Researcher: The target is phosphocarrier protein HPr from Aquisphaera: METRVDADAECPAPVARREVTIVNAYGLHMRPSTRFVKLAGTFRSDVWVDFRGARANGKSLLEMTCLGAEHGTSLEIEAKGPDAEQAVAALAELVAAGFHMDDENS

The starting binder is: SKISEEEFYEFLHDLFKIVKKTKDPELKKKADKIIVKYFDEDDDNPEKFLERLLKLFKEFGDEALIRFVREIIALIKN

This is the structural model for those sequences.
């Protein structure tokens, strides 16, 4: 049998994963989640977020806000597609920066 | 009679849980769009945002969502 796993090895898109800790006070509230979803939407890869056994589509605001992730908790970002590593790196940086949730006028 | 911004977000979170449970994917898609637009824009008008959601829920005839949104609107107006 010559066809063991060649199709499987060539079909899977790149997958990247990164664990990040939520540092902003309100966690995955509507505004932080909106910024995440907007950034995720600029990438071609599919994006998911895993939190305590729950999984959200990282491009869906409804699913993201329903995760209930709070300050000081960790979540795993997963991306699959041609730009998966770039997507995970960018999204992880956004989370680590507290979603840029400054109390400034912007 | 007023609710805090934090209380408002808690009510929205409860509303979103109900929307997520609906079986109608078109309702979920349209609701998601309205929500993203509200938080993406600097227009801080929660009444208008909730009235857009209410109009959507009335179009789909979802009595539970209609009732819930009306309660939130009433809390903001007081």
């Amino acid at each position: 049998m010559e066809t063991r796993v060649d199709a499987d090895a060539e079909c899977p898109a790149p997958v990247a994963r990164r664990e990040v800790t939520i540092v902003n006070a309100y966690g995955l509230h509507m505004r932080p989640s909106t910024r995440f979803v907007k950034l995720a939407g600029t990438f071609r890869s599919d994006v998911w977020v895993d939190f305590r056994g729950a999984r959200a589509n990282g491009k869906s605001l409804l699913e993201m806000t329903c995760l209930g992730a709070e300050h000081g908790t960790s979540l795993e970002i997963e991306a699959k597609g041609p730009d998966a590593e770039q997507a995970v790196a960018a999204l992880a940086e956004l989370v680590a920066a507290g979603f840029h949730m400054d109390d400034e006028n912007s | 009679s007023k609710i805090s911004e934090e209380e408002f977000y808690e009510f929205l979170h409860d509303l979103f849980k109900i929307v997520k449970k609906t079986k109608d994917p078109e309702l979920k898609k349209k609701a998601d769009k309205i929500i993203v637009k509200y938080f993406d824009e600097d227009d801080d008008n929660p009444e208008k945002f909730l009235e857009r959601l209410l109009k959507l829920f009335k179009e789909f005839g979802d009595e539970a969502l209609i009732r819930f949104v009306r309660e939130i609107i009433a809390l903001i107006k007081n």

Modeller: All structures and binding outcomes here are computed, not measured.

Researcher: Are binder substitutions histidine 13 to lysine and aspartate 40 to alanine an improvement or a regression?

Modeller: Neither; the candidate is predicted to perform on par. Neither it nor the starting binder has a reliable placement on the target, so there are no contacts to compare. The start remains the working design.

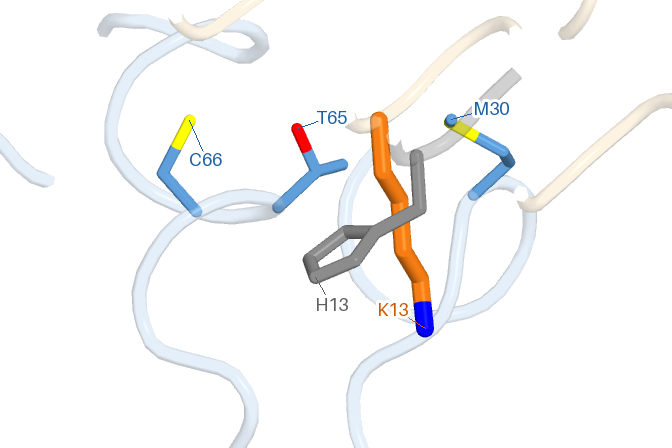
Histidine 13 to lysine, with the old side chain gray, the new one orange, and target Met30, Thr65 and Cys66 blue. The close-ups each come from a single predicted structure, whose polar contacts are dashed; the text follows the consensus of the predictions, so the two can differ.

Researcher: Do phenylalanine 16 to methionine and aspartate 32 to proline tend to improve or spoil binding?

Modeller: They tend to spoil it, in the prediction. Placement stays uncertain, though proline may disrupt the binder's second helix, since it lacks a backbone amide hydrogen.

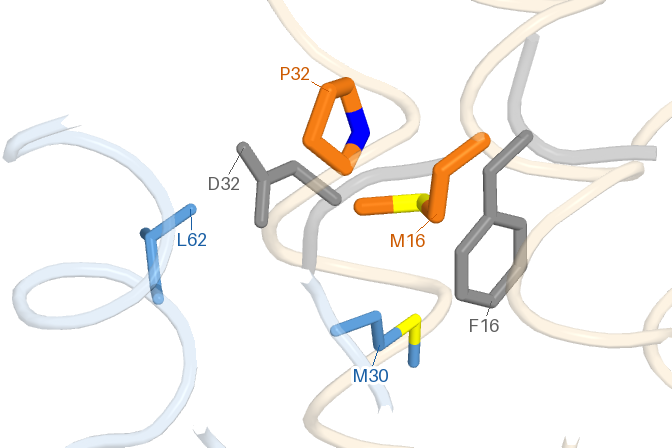
Phenylalanine 16 to methionine and aspartate 32 to proline, with target Met30 and Leu62, the old binder overlaid on the new pose.

Researcher: With phenylalanine 16 to serine, aspartate 32 to tyrosine and phenylalanine 39 to arginine, is binding tightened or loosened?

Modeller: Loosened, as modelled. Replacing two aromatic rings with polar groups may remove useful hydrophobic surface, but no dependable contacts confirm that.

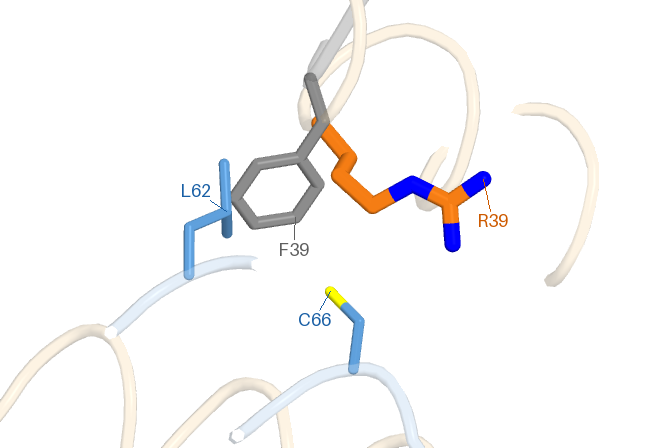
Phenylalanine 39 to arginine, with target Leu62 and Cys66, the old binder overlaid on the new pose.

Researcher: Is the candidate with leucine 12 to isoleucine, phenylalanine 16 to methionine and lysine 17 to arginine a step forward or back?

Modeller: A predicted step back. These are conservative substitutions in the first helix, and with the complex still ill defined, contacts cannot explain the decline.

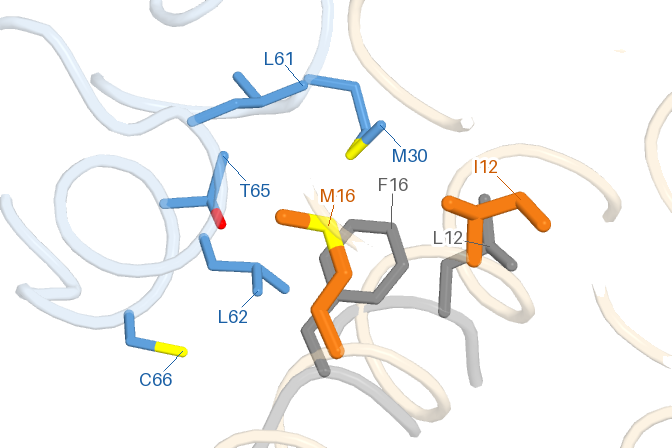
Phenylalanine 16 to methionine and leucine 12 to isoleucine, with target Met30, Leu61, Leu62, Thr65 and Cys66.

Researcher: Do tyrosine 9 to serine, valine 19 to methionine and lysine 20 to tryptophan help or harm binding?

Modeller: They are expected to harm it. They reshape the first helix considerably, yet no convincing binding arrangement emerges to show which matters.

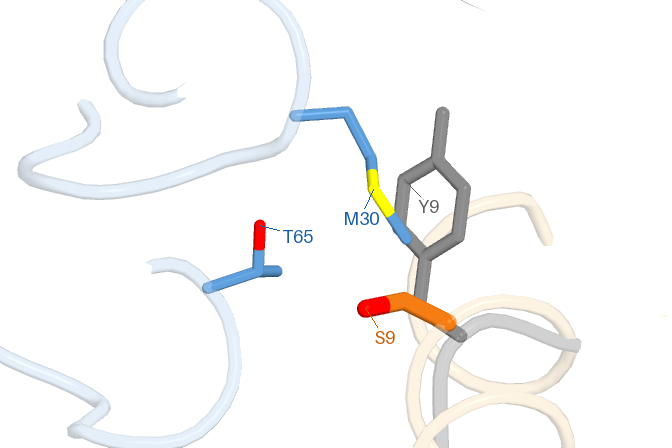
Tyrosine 9 to serine, with target Met30 and Thr65, the old binder overlaid on the new pose.

Researcher: Do lysine 28 to glutamine and phenylalanine 39 to tyrosine tighten or loosen binding?

Modeller: They loosen it, by the look of the prediction. The second helix loses a charge and gains a hydroxyl, but its placement is too uncertain to explain why. The working design is still the start.

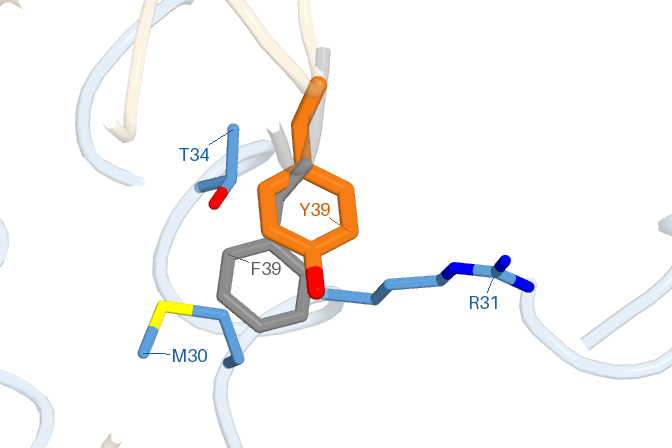
Phenylalanine 39 to tyrosine, with target Met30, Arg31 and Thr34.

Researcher: Is lysine 20 to leucine an improvement or a regression?

Modeller: A large predicted improvement. The binder now takes a definite position, with Leu20 on its first helix resting against target Leu62, Glu63 and Cys66. A compact hydrophobic side chain probably suits this largely nonpolar spot, where lysine's charge would be costly to bury. This becomes the working design.

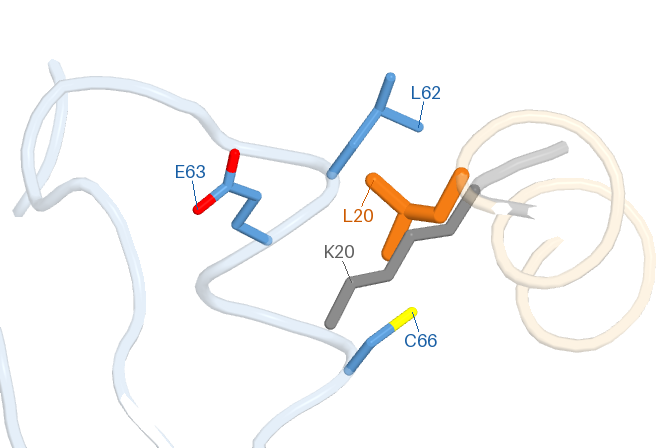
Lysine 20 to leucine, with target Leu62, Glu63 and Cys66.

Researcher: Do leucine 12 to tyrosine, leucine 20 to phenylalanine and aspartate 32 to glutamate improve or spoil binding?

Modeller: They are predicted to spoil it badly, and the defined placement disappears. In the working design, binder Leu12 only grazes target Met30, but binder Asp32 hydrogen-bonds to target Ser60 and the backbone of Leu61 and Leu62. Glutamate may overreach those partners, or a ring may fit poorly in Leu20's place.

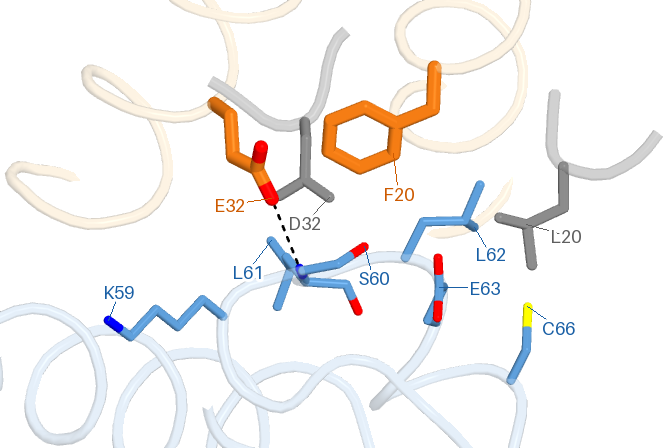
Aspartate 32 to glutamate and leucine 20 to phenylalanine, with target Lys59 through Glu63 and Cys66.

Researcher: With leucine 20 to tyrosine, aspartate 32 to phenylalanine and isoleucine 35 to leucine, is binding tighter or looser?

Modeller: Far looser, as computed, with no trustworthy placement. All three original residues touch target Leu62, and binder Ile35 also meets target Leu61. Phenylalanine cannot supply aspartate's hydrogen bonds, although the other substitutions may contribute too.

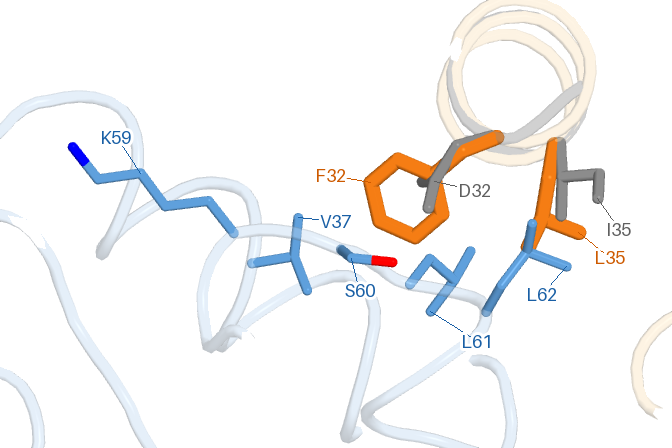
Aspartate 32 to phenylalanine and isoleucine 35 to leucine, with target Val37 and Lys59 through Leu62, the candidate overlaid on the earlier pose.

Researcher: Do phenylalanine 16 to threonine and aspartate 32 to alanine make a better or worse binder?

Modeller: A much worse one, in the model, which again cannot settle its position. Binder Phe16 lies against target Met30 and Leu62, and threonine is probably too small to span them. Alanine also removes the hydrogen-bonding group at 32. We keep the working design.

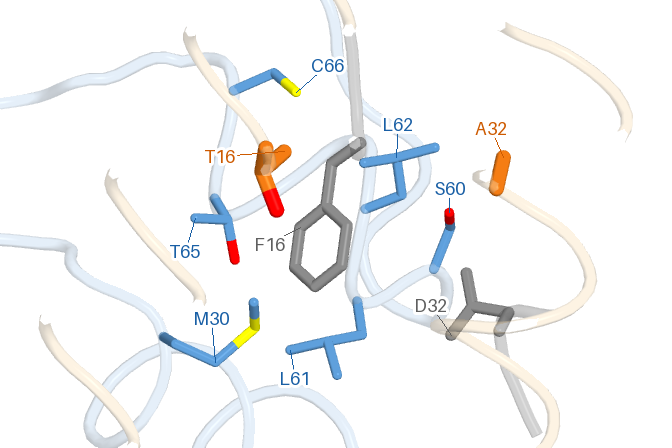
Phenylalanine 16 to threonine and aspartate 32 to alanine, with target Met30, Ser60, Leu61, Leu62, Thr65 and Cys66.

Researcher: Do valine 19 to isoleucine and isoleucine 35 to phenylalanine help or harm binding?

Modeller: They help, according to the prediction. Both binder positions keep touching target Leu62; position 35 gives up target Leu61, while binder Phe16 gains target Thr65. The larger side chains may enclose Leu62 more snugly, but neither can be credited alone. Both enter the working design.

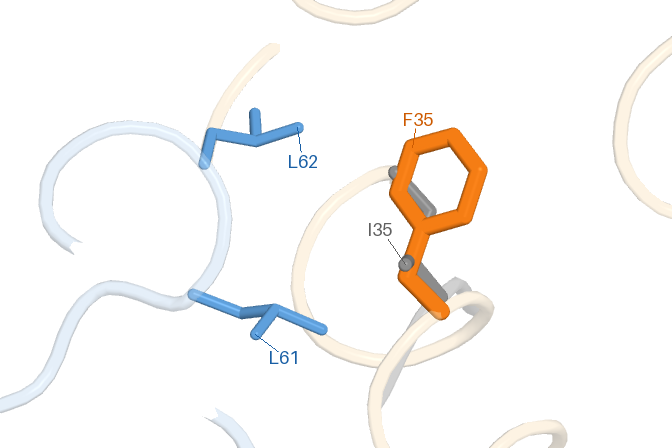
Isoleucine 35 to phenylalanine, with target Leu61 and Leu62.

Researcher: With phenylalanine 16 to tyrosine and aspartate 40 to lysine, is binding tightened or loosened?

Modeller: Greatly loosened, in the prediction, and the placement becomes unreliable. Tyrosine may force a hydroxyl among target Met30, Leu62 and Thr65. Binder Asp40 forms a salt bridge with target Lys38, which lysine would be expected to repel.

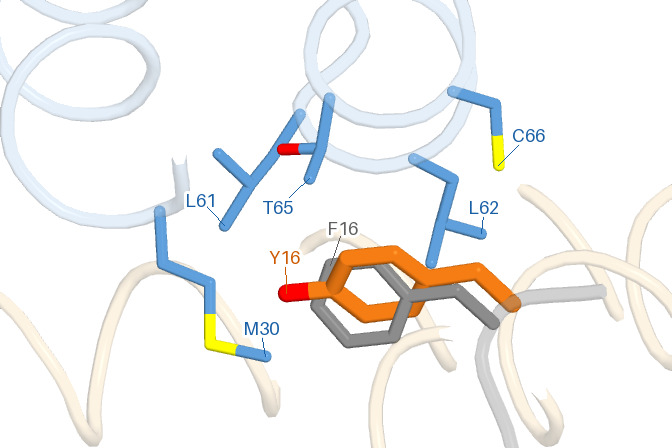
Phenylalanine 16 to tyrosine, with target Met30, Leu61, Leu62, Thr65 and Cys66.

Researcher: Are tyrosine 9 to glycine and lysine 17 to arginine an improvement or a regression?

Modeller: A large predicted regression. Binder Tyr9 leans on target His29 and hydrogen-bonds to Arg31, whereas glycine merely brushes target Met30 and may weaken the helix. Position 17 skims target Cys66 either way, so losing tyrosine seems the likelier cause.

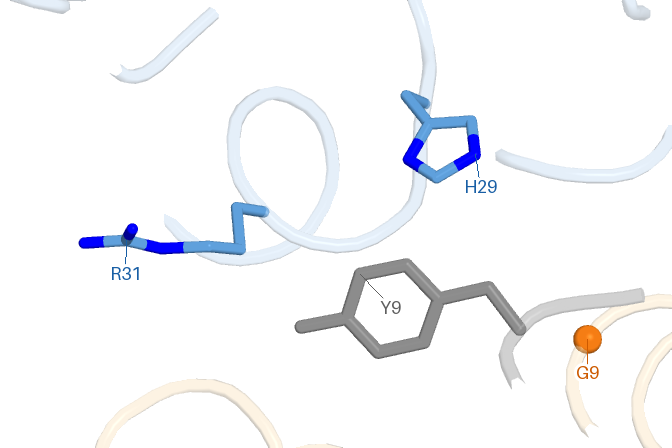
Tyrosine 9 to glycine, with target His29 and Arg31.

Researcher: Do lysine 17 to arginine, aspartate 32 to asparagine and aspartate 62 to asparagine improve or spoil binding?

Modeller: They spoil it severely, as modelled. Binder position 17 still skims target Cys66, and binder position 62, in a loop, makes no lasting contact. Asn32 retains only the hydrogen bond to target Leu61's backbone. That suggests the start of this target helix prefers a charged carboxylate, whose oxygens both accept hydrogen bonds. The working design stands.

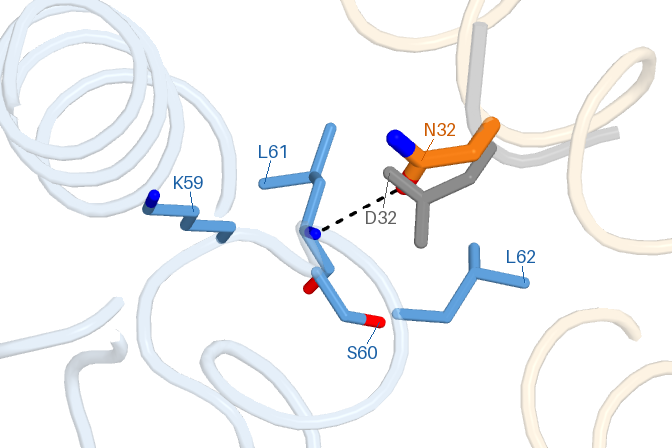
Aspartate 32 to asparagine, with target Lys59, Ser60, Leu61 and Leu62.

Researcher: Do histidine 13 to methionine, phenylalanine 35 to methionine and lysine 77 to arginine tighten or loosen binding?

Modeller: They tighten it, by the look of the model. Binder His13 touches only target Met30, while the flexible, nonpolar methionine also reaches Thr65 and Cys66. Binder Tyr9 gains target Met30, Met35 keeps target Leu62, and position 77 has no steady contact. Met13 plausibly drives the gain, though it is not isolated. All three join the working design.

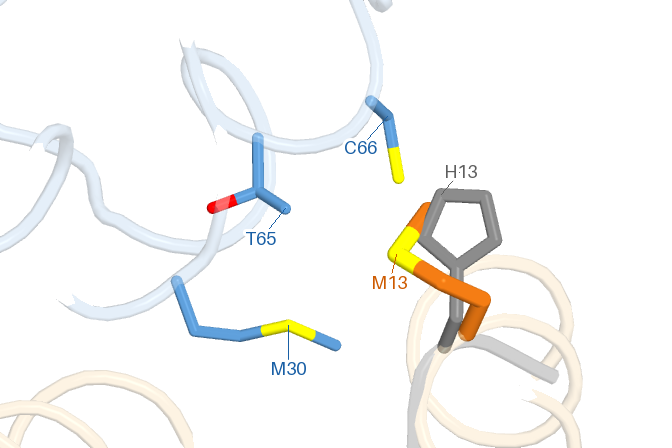
Histidine 13 to methionine, with target Met30, Thr65 and Cys66.

Researcher: Are tyrosine 9 to lysine, methionine 13 to glutamate and phenylalanine 39 to isoleucine a step forward or back?

Modeller: A long step back, in the prediction. Binder Lys9 loses target His29, and Glu13 loses Thr65 and Cys66, hardly reaching Met30. Binder Ile39 still meets target Met30 and Thr34 but lacks Phe39's backbone hydrogen bond with target Arg31. Binder Phe16 gains target Leu61, yet charges around Met30 probably cost more.

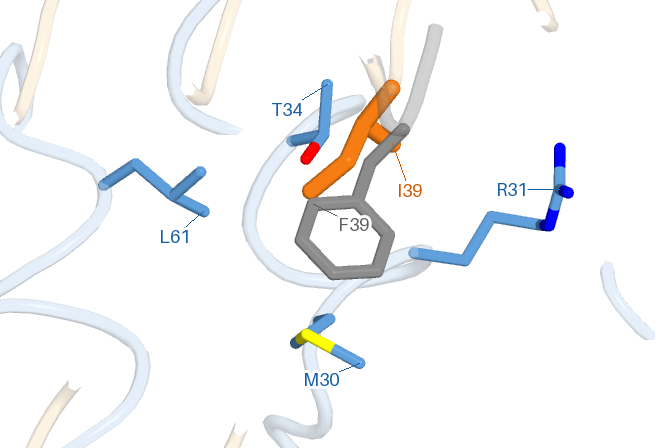
Phenylalanine 39 to isoleucine, with target Met30, Arg31, Thr34 and Leu61.

Researcher: Which design is best overall?

Modeller: The working design carrying Met13, Ile19, Leu20, Met35 and Arg77, which has a confidently modelled interface and is predicted to bind far better than the start: SKISEEEFYEFLMDLFKIILKTKDPELKKKADKIMVKYFDEDDDNPEKFLERLLKLFKEFGDEALIRFVREIIALIRN

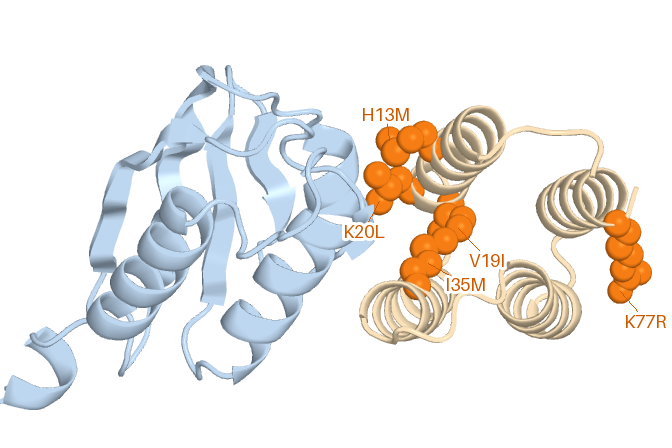
The final complex, target pale blue and binder pale orange, with side chains that differ from the start as orange spheres.

Researcher: What does this target want from a binder?

Modeller: The predictions favor two helices presenting hydrophobic side chains around target Met30 and Leu62. Binder Leu20 has the clearest individual support. Phe16, Ile19 and Met35 join it around target Leu62, and binder Val36 meets target Leu61. Binder Tyr9, Met13, Phe16 and Phe39 cover target Met30.

They also favor two acidic anchors: binder Asp32 for target Ser60 and the neighboring backbone, and binder Asp40 for target Lys38.

Avoid lysine at 20. With less certainty, because these substitutions come in groups, avoid aromatic rings at 20, charge at 9 or 13, a positive charge at 40, and replacing Tyr9, Phe16, Asp32 or Phe39, even with close relatives.